Substitutions in an antibody Fv against a TfoX N-terminal domain protein

The target was a TfoX N-terminal domain-containing protein from Eubacteriales, possibly a single domain of it. Its modelled binding site covered several strands, their connecting loops and part of a helix.

Target sequence: MGYPEDGVVQTWLDALQGLNVRVKKMFGCYCLYCDNQPVGWLHEGVLSLREVGLTYLPDHLKRPSPGDSIQEIPIPLDDCHCLWLPQAVQDTADRRKEQGKGPHERKSRG

Starting antibody Fv: VH: QVQLQESGPGLVKPSQTLSLTCSFSGFSLTDVSVLVGWIRQPSGKGLEWLAHIDSRDLKFYNPSLKSRLTISKDTSKNQVSLKITSVTAADTAVYFCARFLRAQFTLDSWGQGTLVTVSS VL: DIQMTQSTSSLSASVGDRVTITCRASQSIDLLINWYQQKPGKAVKLLIYWGNVLQSGVPSRFSGSGSGTDYTLTISSLQQEDFATYFCQQVSSTSMTFGQGTKLEIK

Computed backbone of the complex, before any changes:
Amino acid sequence: MGYPEDGVVQTWLDALQGLNVRVKKMFGCYCLYCDNQPVGWLHEGVLSLREVGLTYLPDHLKRPSPGDSIQEIPIPLDDCHCLWLPQAVQDTADRRKEQGKGPHERKSRG
Amino acid sequence: QVQLQESGPGLVKPSQTLSLTCSFSGFSLTDVSVLVGWIRQPSGKGLEWLAHIDSRDLKFYNPSLKSRLTISKDTSKNQVSLKITSVTAADTAVYFCARFLRAQFTLDSWGQGTLVTVSS
Amino acid sequence: DIQMTQSTSSLSASVGDRVTITCRASQSIDLLINWYQQKPGKAVKLLIYWGNVLQSGVPSRFSGSGSGTDYTLTISSLQQEDFATYFCQQVSSTSMTFGQGTKLEIK
């Protein structure tokens, strides 16, 4: 109880086919990874993506303010087939990788 | 603005049941993204997770202690309670209430703790 | 169960020093590691989560790094208020496990 049904999790994974994604079962939800970076979580059909400052997401998504204790963007299941979704997941993973590097490790040109 | 406050008996005799209450403010346990629960710390030792409960009454217990633990909530009073049965001196510790955020997988807010001593 | 080991129980340093505290997991934890600060008589404070994300309100002198089984917390220029005990933590599907703690003593 509190976990998305396997069919719902698979729906999200199918929408992200072509990306290097996987899920890991966690306290009543699933952690979503892309390129081995934790990028969000799945709970009750909603994909909550880490807020990393993407500028192209549609306006209906509720985005956190800086300083809010929860820094995630809930994406409803109805949006799982939207064309921007795979890029949003991949860009989130890429920005998470950059966040984890020290100044000497940052990529030059991308 | 998020605050958690532990309340406990101070002293408990061996073999009795230890009861703890956490009262919190600044959030509600109706929010599916939060859990509230308990961590303890024996004197001079590390932290040990005990249990957490979510808005839908899902309960998560430390597997090594599960047979002795009962967590419950009263959502309208913003309270979470823990019982530990058959206590021994090994249960002497400071007991912390803490909020767990699913979005981050973190214990982001903790109370100051309450000492419980198990002694004859 | 995943065990978290902080091999150094106590560490002494001076204000201004760069301090590194290490944590090793018994198996890969895929960057799901948190760091906490504990001071006597105060609530425990979250510093870093997901291995390297700084919690809101935490000074930028704190940083986290690592991958797989090996993770570190770094304080780039130690301040007097950083005297505390530091714990790493992992979260799995059924449990939370903490390291034993590293007490940082300021000379």

Binder residues carry H: for the heavy chain or L: for the light, and target residues have no prefix. Numbering runs sequentially along each chain. All structures and effects on binding were computed, not measured. Each variant was built on and compared with the best design so far, called the reference.

The predicted outcome of L:S92L was a large loss of binding. The serine, in CDR-L3, had only grazed M26 and F27. With leucine the complex could not be modelled reliably, so no contacts explained the loss.

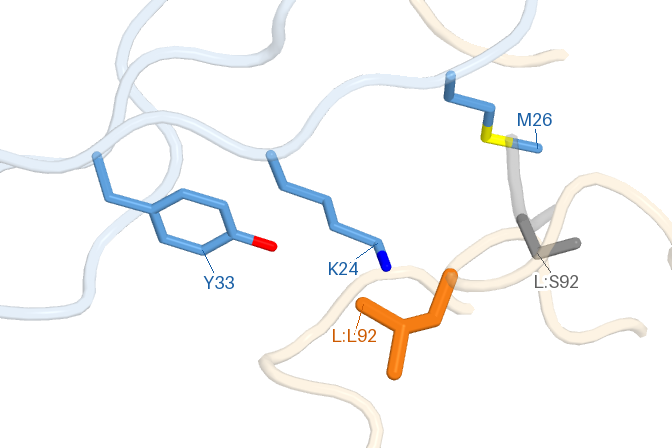
L:S92L near K24, M26 and Y33, with the old side chain gray, the new one orange and target residues blue. In every panel, a dashed line is a polar contact in that particular model; the discussion ignores those that don't recur across predictions.

Following L:S95F, computed affinity was roughly maintained. Phenylalanine made as little contact with F27 as serine had, so the added ring apparently found nothing to stack against. The starting design remained the reference.

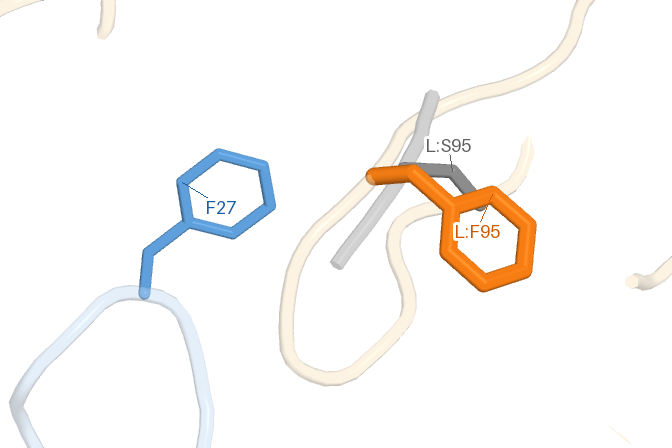
L:S95F beside target F27.

With L:D30G + L:S92M, the binder was predicted to hold the target far less firmly. The CDR-L1 aspartate had formed salt bridges with R22 and K24 and rested against Y33, whereas glycine kept only the backbone hydrogen bond to Y33. The methionine reached K24 but could not pair with its charge. Either substitution could have been costly.

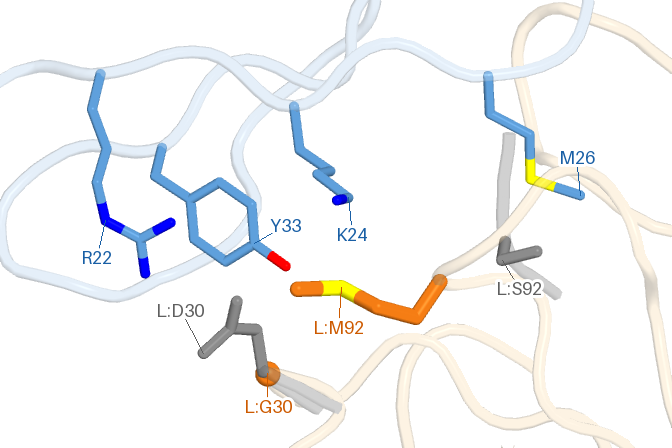
L:D30G + L:S92M with target R22, K24, M26 and Y33.

For H:L58Y + H:F60R, the model expected binding to fall sharply. In CDR-H2, neither residue at H:58 made steady target contact. The arginine still lay against F27, but a charged group may have suited that hydrophobic ring less well than phenylalanine did.

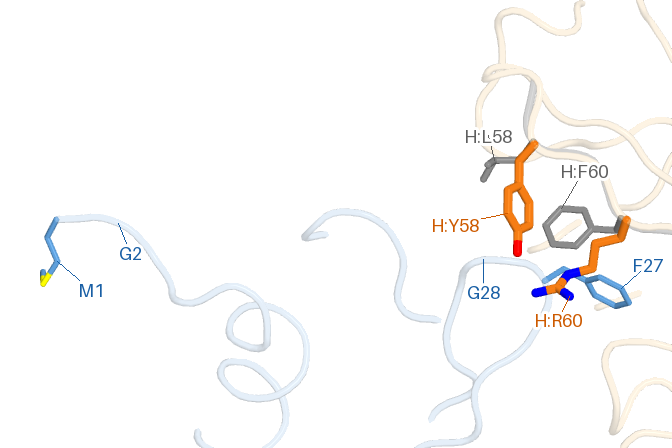
H:L58Y + H:F60R with target M1, G2, F27 and G28.

Once H:Q104M + L:L32M was made, the modelled interaction was strengthened, and this variant became the reference. H:104 stayed at the fringe of the interface near S69. In CDR-L1, L:M32 kept the leucine's contacts with M26 and P38 but gave up C31 and Y33. Flexible methionine may have fitted more comfortably, though the contacts did not account for the gain.

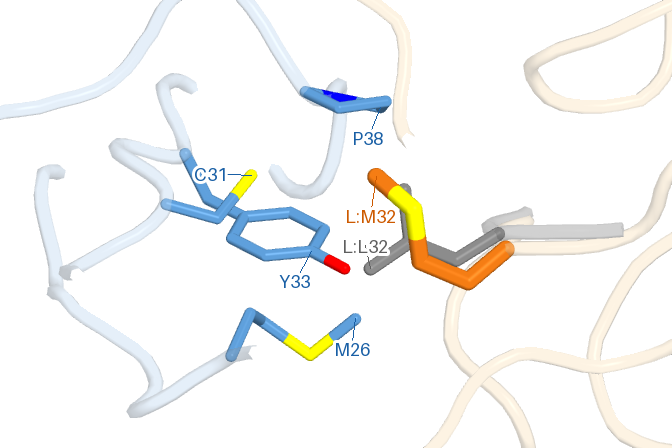
L:L32M among target M26, C31, Y33 and P38.

In the presence of H:L58F + L:T94V, predicted binding appeared greatly diminished. Both positions had been marginal, and now the phenylalanine met Y3 and the valine met F27. However, F27 lost its contact with L:V91 and its backbone hydrogen bond with L:S93, while H:L101 left I70. The new contacts may have displaced more useful ones.

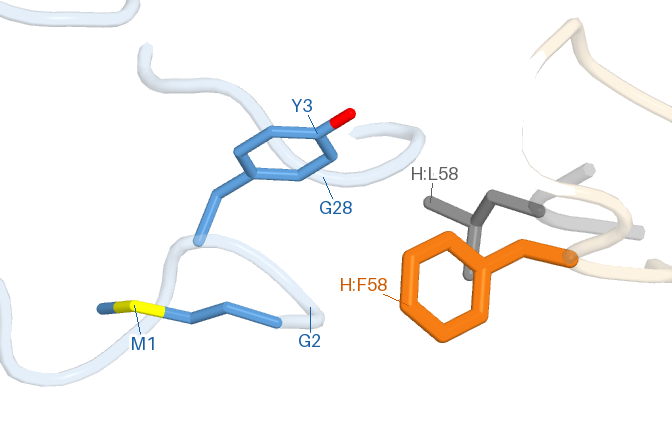
H:L58F with target M1, G2, Y3 and G28.

The computed outcome of L:I33L was a gain in binding, and the substitution was carried forward. Neither side chain steadily touched the target, and H:F105 lost contact with W41, so the interface offered no explanation. Leucine may have altered how CDR-L1 was supported from within.

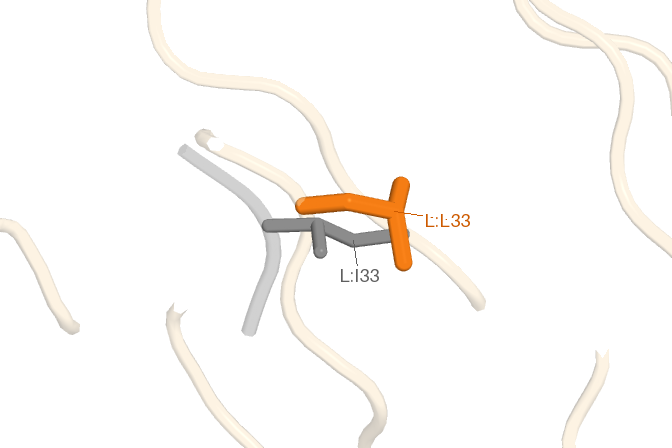
L:I33L, with no target residue close enough to be drawn.

Predicted affinity decreased steeply following L:D30Y + L:N52E. Tyrosine stayed against Y33 but lost the backbone hydrogen bond to it, along with the salt bridges to R22 and K24. In CDR-L2, glutamate traded the asparagine's contact with G100 for a salt bridge to R96. That new charge pair apparently could not replace those lost at L:30.

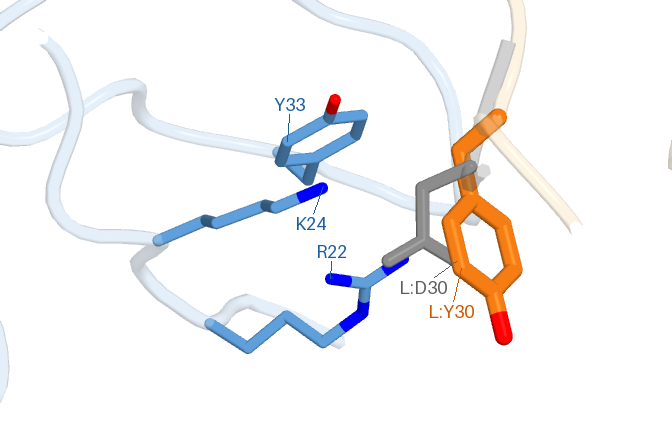
L:D30Y beside target R22, K24 and Y33.

With H:F60L + L:T94D, the modelled binder held the target about as firmly, and the reference was unchanged. Leucine preserved the contact with F27, while the aspartate gained hydrogen bonds to Y3 and the F27 backbone. Losses elsewhere may have offset these, as H:W49 left F27, L:V91 left M26 and H:R99 no longer hydrogen-bonded to S69.

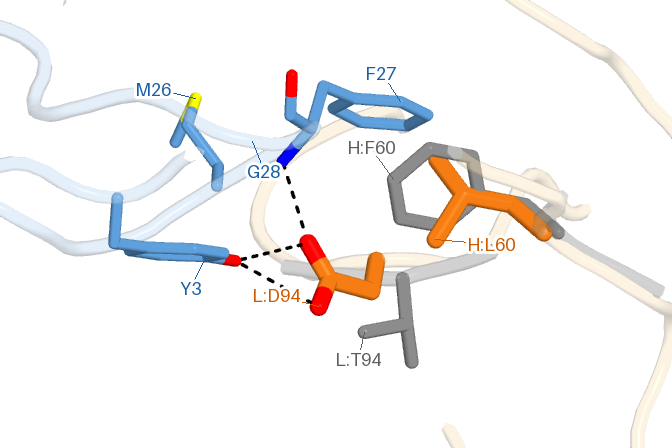
H:F60L + L:T94D with target Y3, M26, F27 and G28.

For L:S92M alone, binding was expected to fall a long way. Methionine pressed against K24 and M26, making more contact than serine had. Yet H:W49, L:V91 and H:R99 again lost those same partners, which suggested that the longer side chain fitted only by shifting the interface.

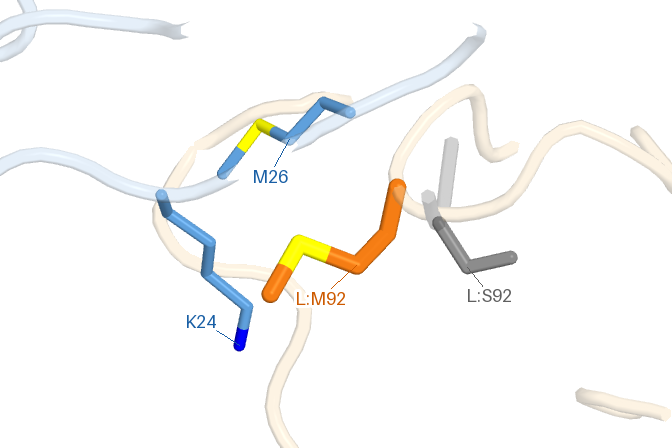
L:S92M beside target K24 and M26.

Once H:S33K + L:S92W was introduced, the predicted interaction was undermined. In CDR-H1, lysine stayed on W41 and reached I70 but gave up the serine's hydrogen bond to E72. The tryptophan lay against K24 and Y33, with a backbone hydrogen bond to K24, while L:D30 lost its salt bridge to that lysine. Added bulk seemed a poor trade for the original polar contacts.

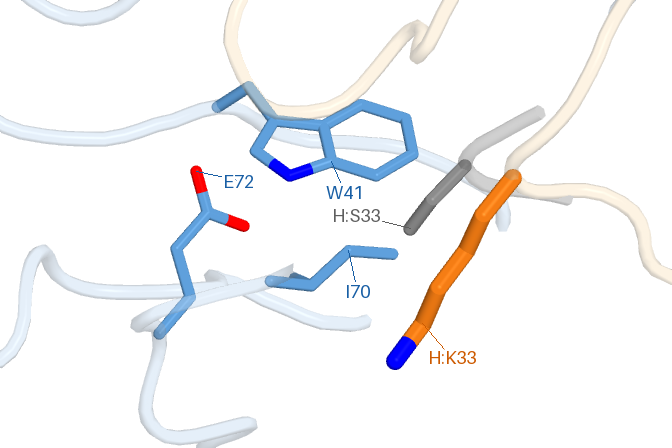
H:S33K with target W41, I70 and E72.

In the presence of H:R102K + H:F105Y, computed binding appeared diminished. Both sat in CDR-H3. Lysine still touched C29 and W41 but lacked the arginine's hydrogen bond to the F27 backbone. Tyrosine kept M26 and C31, adding C29 and a hydrogen bond to the C31 backbone. The arginine's lost bond or the cost of burying a hydroxyl may have outweighed those additions.

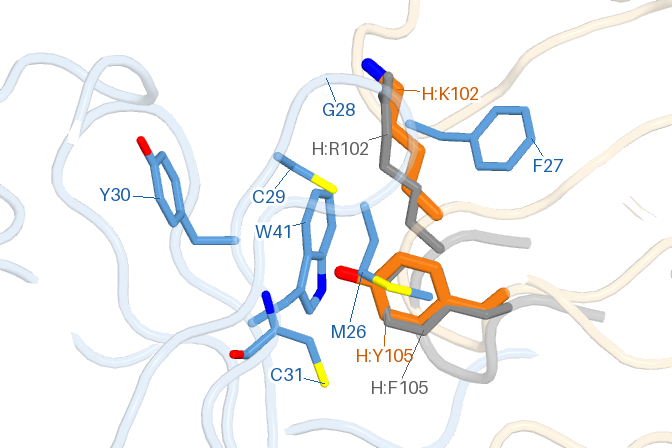
H:R102K + H:F105Y with target M26 through C31 and W41.

The predicted result of H:A103L + L:V53T was a large loss of binding. Both original residues had only skimmed the target. Leucine now lay against W41, I70 and E72, and threonine hydrogen-bonded to R96. These added contacts did not explain the loss, although crowding charged E72 with a hydrophobic group was one possibility.

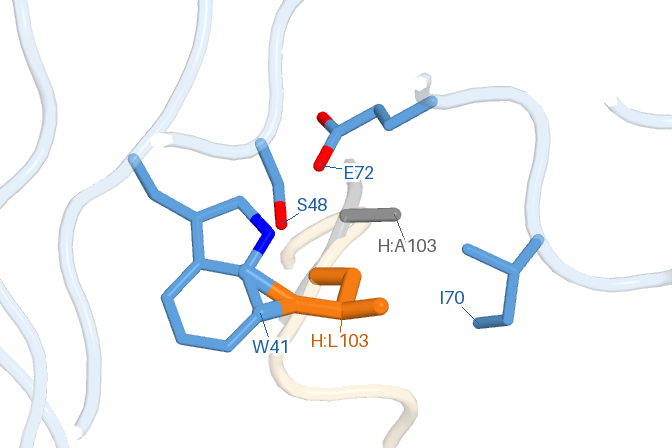
H:A103L with target W41, S48, I70 and E72.

Following L:S92R, computed affidity decreased greatly. No dependable structure emerged to compare with the serine's light touch on M26 and F27. As with leucine and methionine, the extra size may have been hard to accommodate, here with a positive charge near K24 as well.

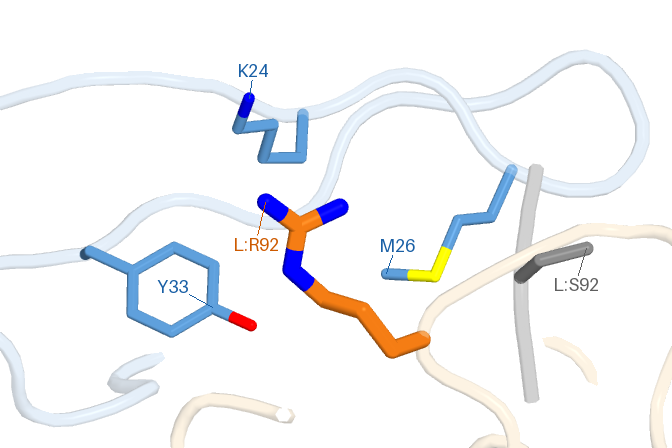
L:S92R near target K24, M26 and Y33.

With H:F60V + H:T106A, the binder was predicted to hold the target more firmly, and both substitutions joined the reference. Valine kept the contact with F27, while H:106 made no steady contact before or after. Elsewhere H:F105 regained W41 and H:L101 met S69, although H:D31 approached the like-charged E72 and L:S93 lost its backbone hydrogen bond with F27. CDR-H3 may have settled better, but neither substitution could be credited alone.

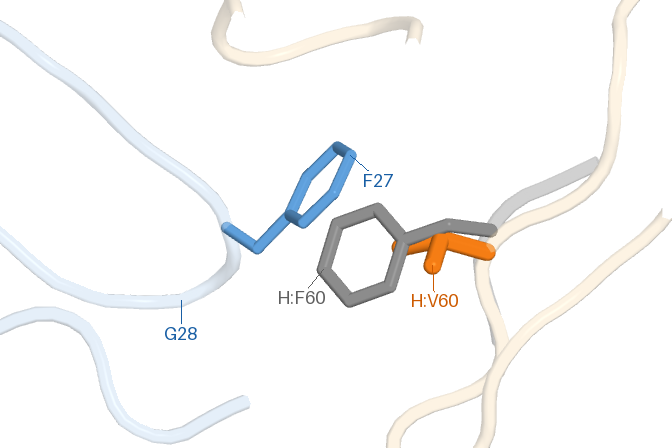
H:F60V beside target F27 and G28.

For H:R56K + L:W50P, the model expected a steep fall in binding. The arginine had touched H43 and formed a salt bridge with E44, but lysine held neither despite its matching charge. The tryptophan had spanned P38, R50 and R96, where proline offered only a backbone hydrogen bond to R96. Both losses plausibly mattered.

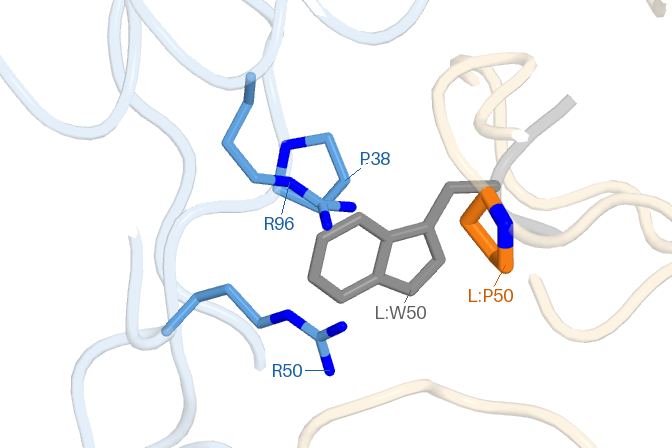
L:W50P with target P38, R50 and R96.

Once H:A103V + L:Y49K was made, the computed interaction was severely undermined. The alanine had sat lightly by W41, R50, I70 and E72, and the framework tyrosine had leaned on R50 and hydrogen-bonded to it. The new complex was too uncertain to interpret, so crowding by valine and repulsion between lysine and R50 remained conjectures.

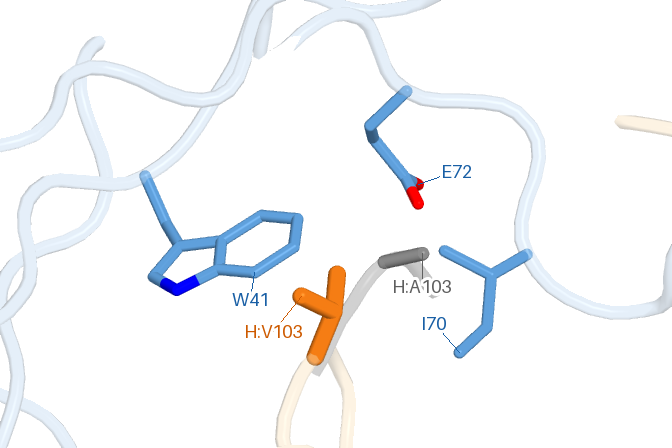
H:A103V near target W41, I70 and E72.

In the presence of L:V53Y + L:S95D, predicted binding appeared reduced. Tyrosine lay against R50, R96 and Q99, where valine had made little contact, and the aspartate, like serine, only brushed F27. The contacts gave no clear cause, though a charge beside that ring may have been unfavorable.

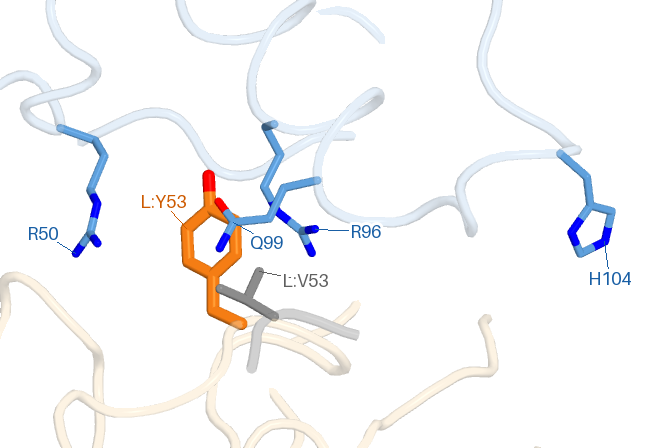
L:V53Y with target R50, R96, Q99 and H104.

The best design overall carried H:F60V + H:Q104M + H:T106A + L:L32M + L:I33L. It was predicted to bind far better than the start, with a confidently modelled interface.

Final sequence: VH: QVQLQESGPGLVKPSQTLSLTCSFSGFSLTDVSVLVGWIRQPSGKGLEWLAHIDSRDLKVYNPSLKSRLTISKDTSKNQVSLKITSVTAADTAVYFCARFLRAMFALDSWGQGTLVTVSS VL: DIQMTQSTSSLSASVGDRVTITCRASQSIDLMLNWYQQKPGKAVKLLIYWGNVLQSGVPSRFSGSGSGTDYTLTISSLQQEDFATYFCQQVSSTSMTFGQGTKLEIK

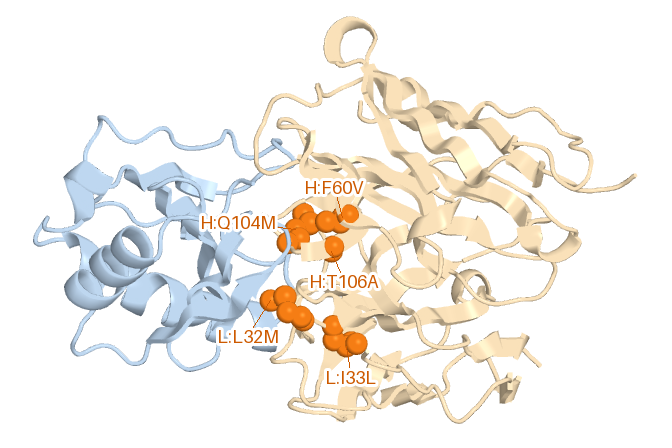
The whole final complex, with the target pale blue, the binder pale orange and side chains that differ from the start as orange spheres.

Against this target, the predictions favored hydrophobic side chains around M26 and F27, supplied by H:W49, H:V60, H:F100, H:F105, L:M32, L:V91 and L:M96. H:60 did not need to be aromatic. Around that patch they favored an acid at L:30 for R22 and K24, arginine at H:56 for E44 and at H:102 for the F27 backbone, and aromatics at L:49 and L:50 for the surface formed by P38, R50 and R96. These outer preferences were inferred from paired substitutions.

The predictions argued against enlarging L:S92 and, less directly, H:A103, and against giving up established salt bridges. Extra contact from a bulkier side chain often accompanied weaker predicted binding, while the gains came with modest, uncharged substitutions that left the hydrophobic patch and its surrounding charge pairs in place.